The target was a CinA family protein from Megasphaera, possibly a single domain of it.

Target sequence: AEGSCRLYGADIAISTTGIAGPSGGTADKPVGLVYTGMAGPWGPVTHRDVYPGDRREVKERAATRAIYYAVQYLLEYIK

Starting minibinder sequence: DDDEFHFVFYIYFRNPEEIKKAVFELALEFFEIVFEDDDDDEEEKEKTKKKFLRQAEQLAQPIEEALKKKQ

In silico complex, binder last:
């Protein structure tokens, strides 16, 4: 994501990585764990969240939160 | 494996007015990827898509307000 943003003129790259389940979690990385990252002209930002719910609910919550984080990133730097 | 997911999305804009459009495009990309592997019927997918887009519109309201203040 970082390389693609620099090479092709993308202004912001947003990534999510997580464990939707139903299995695949560990004590250090429980099911529902999602990392959301932004990379762009204003520097990198990373968020860590653990969402409740089943596989679909985790994915939906992750998507909604990623949009929220992207909006907050953009708002901070519109000024 | 199948229990994990990883998605990358790119937002492109040339001016502040394009930021709102980029947020909606991001929402559509997330919907396509989140439900790409699901076996839900088309009616359920459409219902979820509409809900998701309404949420994205509400999240974009602060961007619209910020753009108005920049006028």

All structures and effects on binding reported here were computed, and none was measured.

The first design placed asparagine at both Asp3 and Tyr12 of the binder, and methionine at Ile33. Predicted binding improved. Asn3 kept the aspartate's hydrogen bonds to the target loop around Gly21 and Ser23 and also reached Gly24. Met33, longer and more flexible than isoleucine, gained a contact with target Ala63, while Asn12 remained peripheral. The mutations could not be credited separately, and all were carried forward.

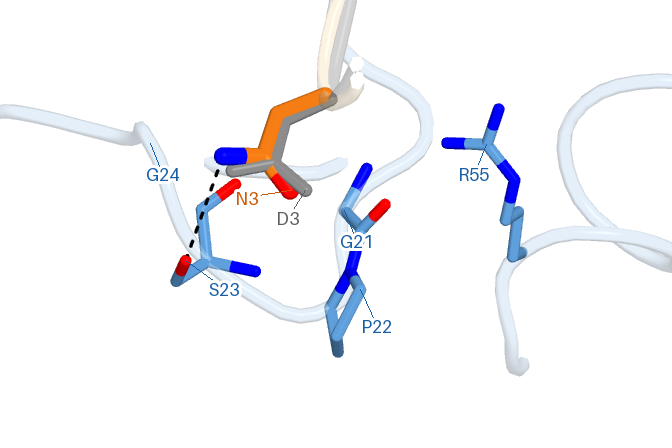
Asparagine in place of Asp3 near target Gly21, Ser23 and Arg55, with the old side chain gray, the new one orange and target residues blue, as in all close-ups. These views use one predicted model apiece and draw its polar contacts as dashes; a bond that most other predictions lack is treated as absent in the text.

Introducing leucine in place of Phe30 and methionine in place of Phe35, both in the binder's first helix, gave tighter modelled binding. Leu30 lost target Thr16 but still rested on Ala63, Ala66 and Ile67, and Met35 stayed against Arg56. The binder's N-terminal backbone gained hydrogen bonds to target Arg55 and Thr17, so the slimmer side chains may have let it settle closer. Both were retained.

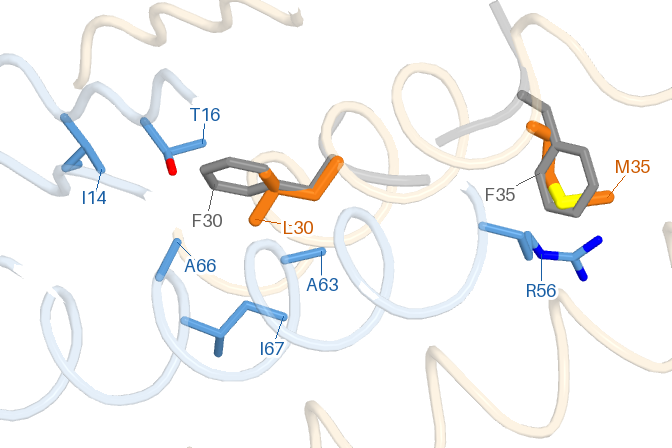
Leucine in place of Phe30 and methionine in place of Phe35, with target Arg56, Ala63, Ala66 and Ile67.

With arginine in place of Glu4 and aspartate in place of Leu30, predicted binding was greatly reduced. Arg4 lay against target Ile19 but lost the backbone hydrogen bond to Arg55. Asp30 held Ala63 while losing Ala66 and Ile67. A carboxylate is costly to bury against such nonpolar residues, making it the likelier cause. Neither mutation was kept.

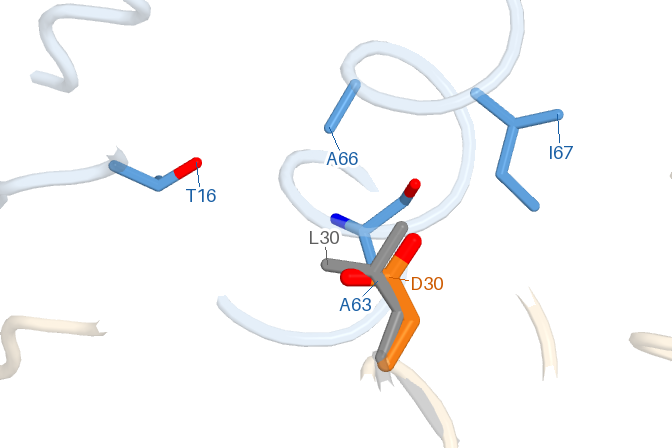
Aspartate in place of Leu30, with target Thr16, Ala63, Ala66 and Ile67.

The design with isoleucine in place of Val8 and methionine in place of both Ile11 and Phe13 was predicted to bind no differently. Along this binder strand, Met11 added contacts with target Ile12 and Leu74, whereas Met13 gave up Ile12 and Tyr77. Position 8 remained marginal. Gains and losses may have cancelled, and the best design so far stood.

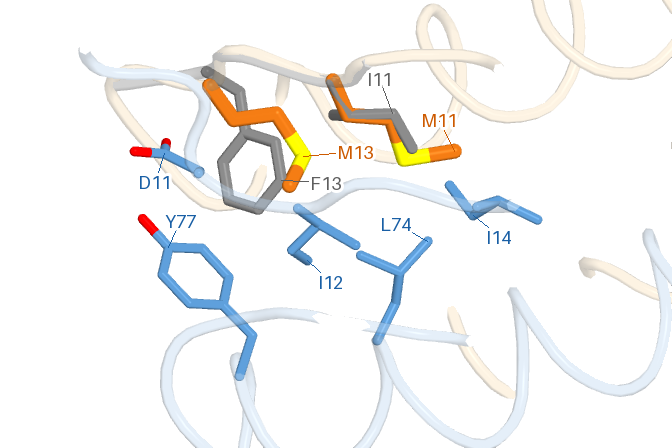
Methionine in place of Ile11 and Phe13, with target Ile12, Ile14, Leu74 and Tyr77.

For glutamate in place of Asp38 and alanine in place of Lys70, the result was better computed binding. The longer acid in the binder's loop kept its salt bridge to target Arg56 and now also lay against that residue. Ala70 abandoned the lysine's contacts with target Ile78 and Lys79, which therefore appeared dispensable. This became the best design so far.

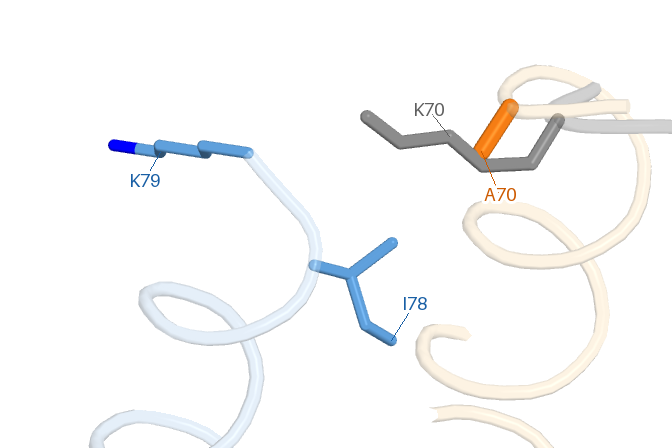
Alanine in place of Lys70, with target Ile78 and Lys79.

Assessed next, leucine in place of Phe9 with methionine in place of Leu26 was predicted to underperform the best design so far. Leu9 preserved the backbone pairing with target Ile14, and Met26 extended its packing from Ile14 to Ile67 and Ala70. Binder Asn12 lost a hydrogen bond to target Asp11, but the contacts offered little other explanation. The pair was discarded.

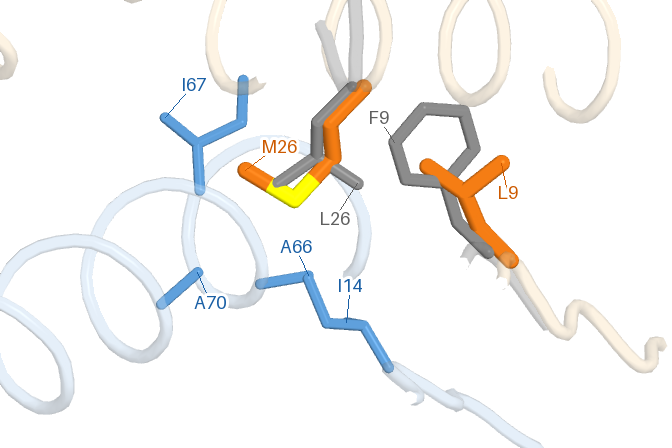
Methionine in place of Leu26 and leucine in place of Phe9, with target Ile14, Ile67 and Ala70.

On substituting alanine for Asp40 and glycine for Ala56, predicted binding suffered. Ala40 could not form the salt bridge to target Arg56, although binder Glu44 supplied one. Glycine may have loosened the binder's second helix, where Leu59 and Pro62 lost target Tyr68 and Leu75, respectively. Both mutations were dropped.

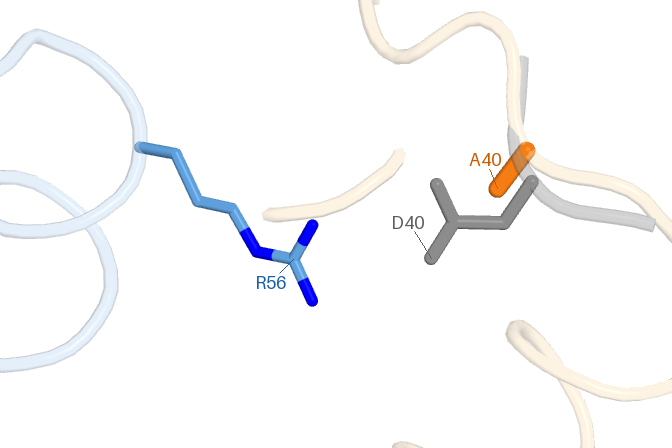
Alanine in place of Asp40, with target Arg56.

Introducing serine in place of Arg14, glutamate in place of Thr48 and threonine in place of Leu67 gave looser modelled binding. Glu48 formed a salt bridge with target Arg56 but sat close to Glu60, where repulsion may have offset it. Thr67 largely lost the leucine's packing on target Ile78, and Ser14 withdrew from a light contact with Tyr8 and Gly9. None was kept.

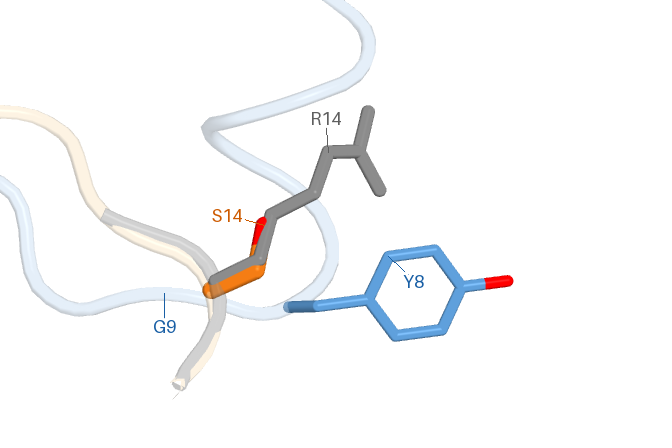
Serine in place of Arg14, with target Tyr8 and Gly9.

With asparagine in place of both Glu4 and Glu38, predicted binding was reduced. Position 4 only grazed the target in either form, but Asn38 lost both the salt bridge and the packing against target Arg56. A short, neutral amide probably served that arginine less well, and the glutamates were retained.

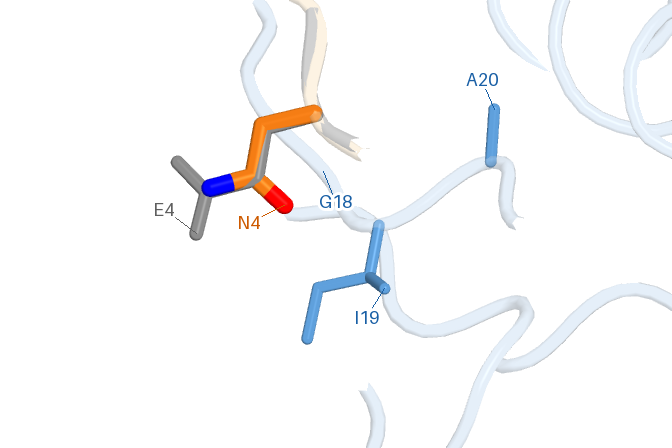
Asparagine in place of Glu4, with target Gly18, Ile19 and Ala20.

The design with tryptophan in place of both Glu4 and Met33 and methionine in place of Ala56 was predicted to bind worse. Trp4 spread across target Thr17, Gly18, Ile19, Lys29 and Tyr35, Met56 reached Ile67, and Trp33 kept the existing contacts with Lys59. However, binder Asp2 and Asn3 lost backbone hydrogen bonds to target Arg55, and Asn3 also to Gly21, suggesting that the added bulk displaced the N-terminus. The design was set aside.

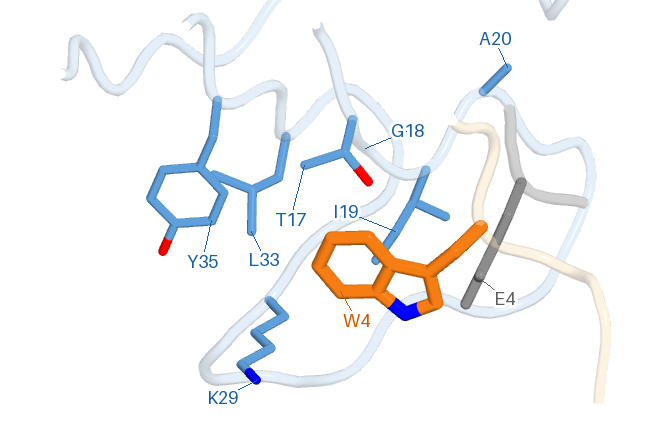
Tryptophan in place of Glu4, with target Thr17, Gly18, Ile19, Lys29 and Tyr35.

For isoleucine in place of Phe9 and asparagine in place of Asp40, computed binding deteriorated. Ile9 still paired with target Ile14, but Asn40 offered Arg56 only a hydrogen bond instead of a salt bridge, and binder Phe5 lost its hold on target Thr17. The missing charge was a plausible cause, although the ring at position 9 may also have supported the binder's own fold. Neither change was adopted.

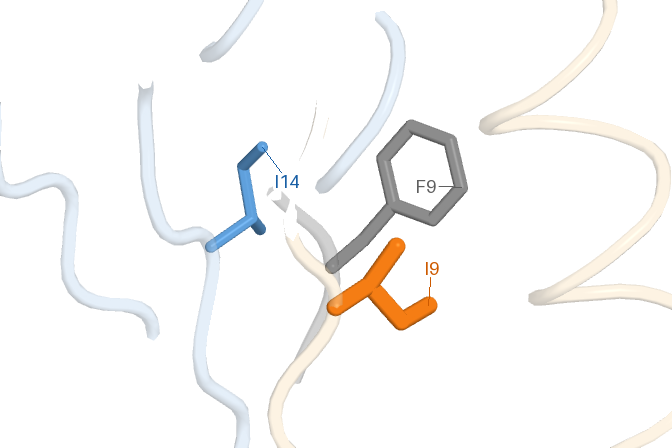
Isoleucine in place of Phe9, with target Ile14.

Arginine in place of Phe5, assessed with phenylalanine in place of His6, fell far below the best design so far in predicted binding. Phe5 had filled a site bordered by target Thr16, Gly18, Ala20, Val34, Lys59 and Ala62, whereas Arg5 scarcely reached the target. Phe6 took over part of that site and the backbone pairing shifted by one residue, detaching binder Asn3 from the backbone of target Ala20 and Gly21. The strand had apparently slipped to keep a hydrophobic group there. The pair was rejected.

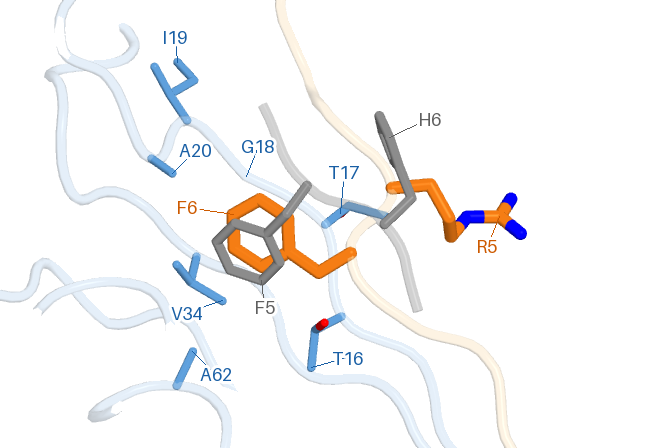
Arginine in place of Phe5 and phenylalanine in place of His6, with the old binder laid onto the new pose near target Thr16, Gly18, Ala20 and Val34.

On substituting leucine for both Phe13 and Phe52, predicted binding improved. Leu13 kept target Tyr77 and the backbone pairing with Ala10 but released Gly9, Ile12 and Leu74, while Leu52 still covered Ala63 and Ile67. Elsewhere, binder Ile11, Asn15 and Leu26 gained contacts with target Ile12, Tyr77 and Ile67, respectively, perhaps because the smaller side chains made room. Both leucines were carried forward.

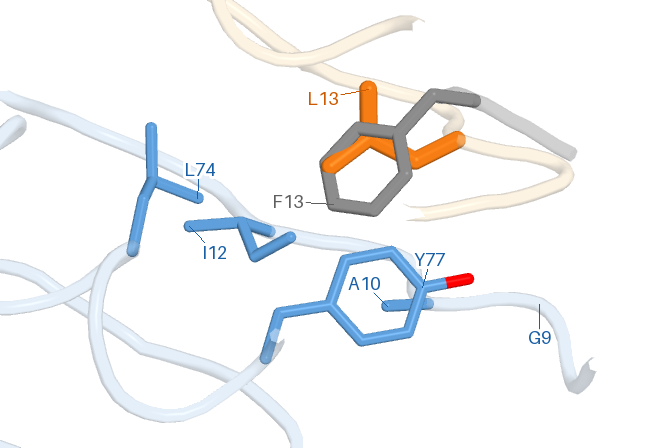
Leucine in place of Phe13, with target Gly9, Ala10, Ile12, Leu74 and Tyr77.

Introducing tyrosine in place of Phe5 and restoring phenylalanine in place of Leu52 left modelled binding steady. Tyr5 occupied much the same site, adding a hydrogen bond to target Thr16 but losing Ala20 and Ala62. Phe52 and binder Leu26 both lost target Ile67. The hydroxyl seemed to be tolerated, and the best design so far was unchanged.

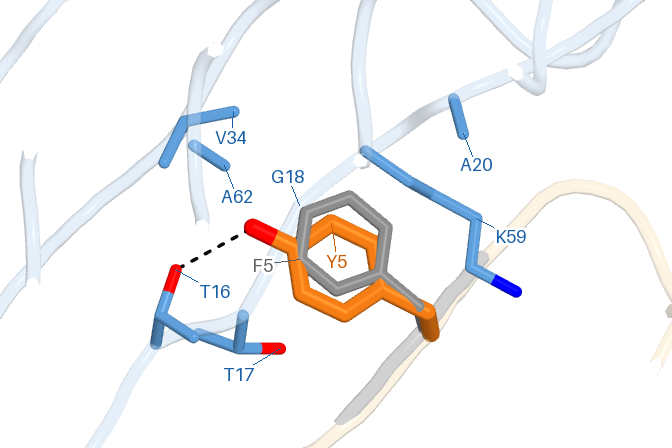
Tyrosine in place of Phe5, with target Thr16, Ala20, Val34, Lys59 and Ala62.

With methionine in place of Asp2 and phenylalanine in place of Ala60, predicted binding was sharply reduced. Met2 kept the backbone hydrogen bond to target Arg55 but removed a negative charge near it. Phe60 found no stable target contact and may have crowded the binder's helices, since binder Asn3, Ile11 and Asn12 all lost contacts. These changes did not fully explain so large a fall. Both mutations were discarded.

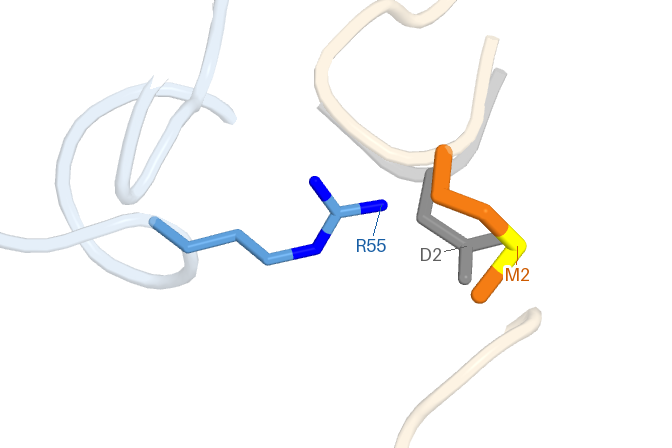
Methionine in place of Asp2, with target Arg55.

The design with leucine in place of Phe5, asparagine in place of Phe7 and arginine in place of Asp37 was predicted to bind worse. Leu5 packed only against target Val34 and Lys59, and Asn7 kept the backbone pairing with Thr16 without covering it. Arg37 replaced salt bridges to target Arg55 and Lys59 with a like charge beside Arg55. None was retained.

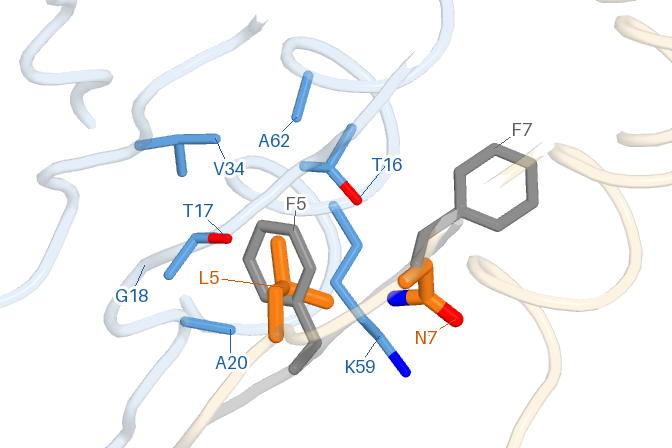
Leucine in place of Phe5 and asparagine in place of Phe7, with target Thr16, Val34 and Lys59.

For leucine in place of Phe5, now with isoleucine in place of Ala60, computed binding held steady. Leu5 made the same reduced contacts, and Ile60 only brushed target Val71. Position 5 thus seemed to accept a smaller hydrophobic residue, which pointed to Asn7 or Arg37 in the preceding loss. The best design so far stood.

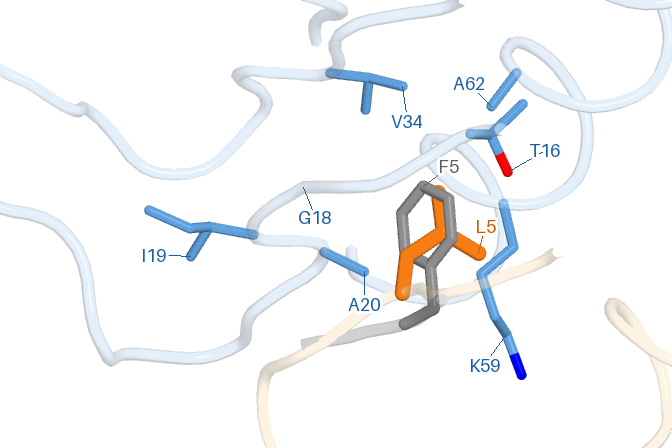
Leucine in place of Phe5, with target Gly18, Val34, Lys59 and Ala62.

Valine in place of Leu13, assessed with glutamate in place of Met35 and threonine in place of Gln55, was predicted to underperform the best design so far. Val13 still touched target Tyr77 but lost the backbone pairing with Ala10, and the shorter Thr55 lost the hydrogen bond to target Thr64. Glu35 formed a salt bridge with Arg56, which apparently did not compensate, while binder Asp37 lost its own to target Lys59. The design was set aside.

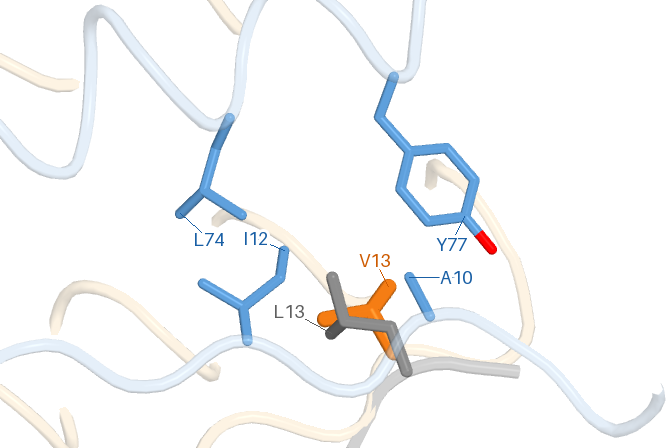
Valine in place of Leu13, with target Ala10, Ile12, Leu74 and Tyr77.

On substituting histidine for Asn3, methionine for His6 and asparagine for Leu26, predicted binding suffered greatly. His3 kept most loop contacts but lost the backbone pairing with target Gly21, and Met6 traded a hydrogen bond to Thr17 for packing. Asn26 lost target Ile14 and Ile67 altogether, and a polar residue at this hydrophobic site was probably the main cost. None was kept.

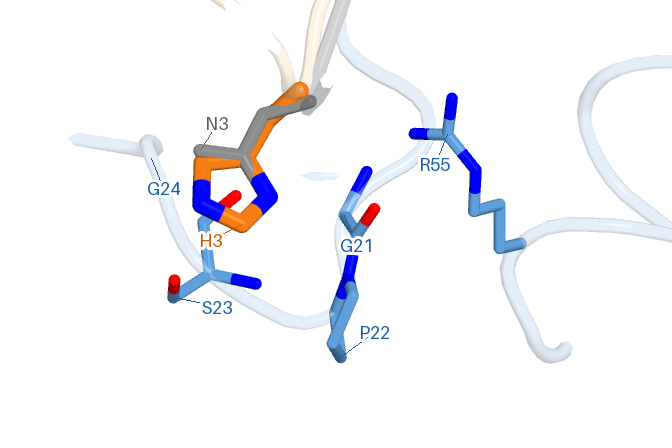
Histidine in place of Asn3, with target Gly21, Ser23, Gly24 and Arg55.

The best design overall was the one that introduced Leu13 and Leu52, and it also carried Asn3, Asn12, Leu30, Met33, Met35, Glu38 and Ala70. It was predicted to bind far better than the starting design, with a confidently modelled interface.

Final sequence: DDNEFHFVFYINLRNPEEIKKAVFELALELFEMVMEDEDDDEEEKEKTKKKLLRQAEQLAQPIEEALKKAQ

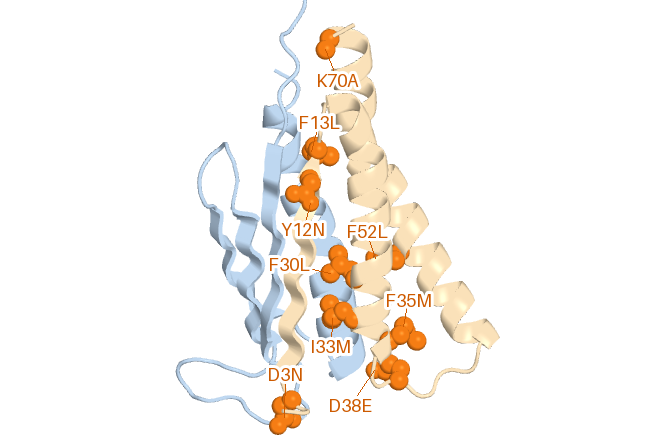
The final complex, with the target pale blue, the binder pale orange and side chains that differ from the start as orange spheres.

The predictions favored a binder strand paired in register with the target from Ala10 to Gly21, with Asn3 at the target loop, a hydrophobic residue at position 5, and phenylalanine retained at 7 and 9. They favored moderately sized nonpolar side chains at binder positions 26, 30 and 52 against target Ile14, Ala63, Ala66 and Ile67, leucine at 13 against Tyr77, and hydrophobic packing from positions 19, 23, 59, 63 and 67 along the target helix from Ile67 to Ile78. Acids at binder positions 37, 38 and 40 suited target Arg55, Arg56 and Lys59.

Although the mutations were always tested in combination, the predictions argued against polar residues at binder positions 26 and 30, arginine at 5, neutralizing or reversing the acidic loop, glycine within the second helix, and extra bulk that gained packing at the expense of backbone hydrogen bonds.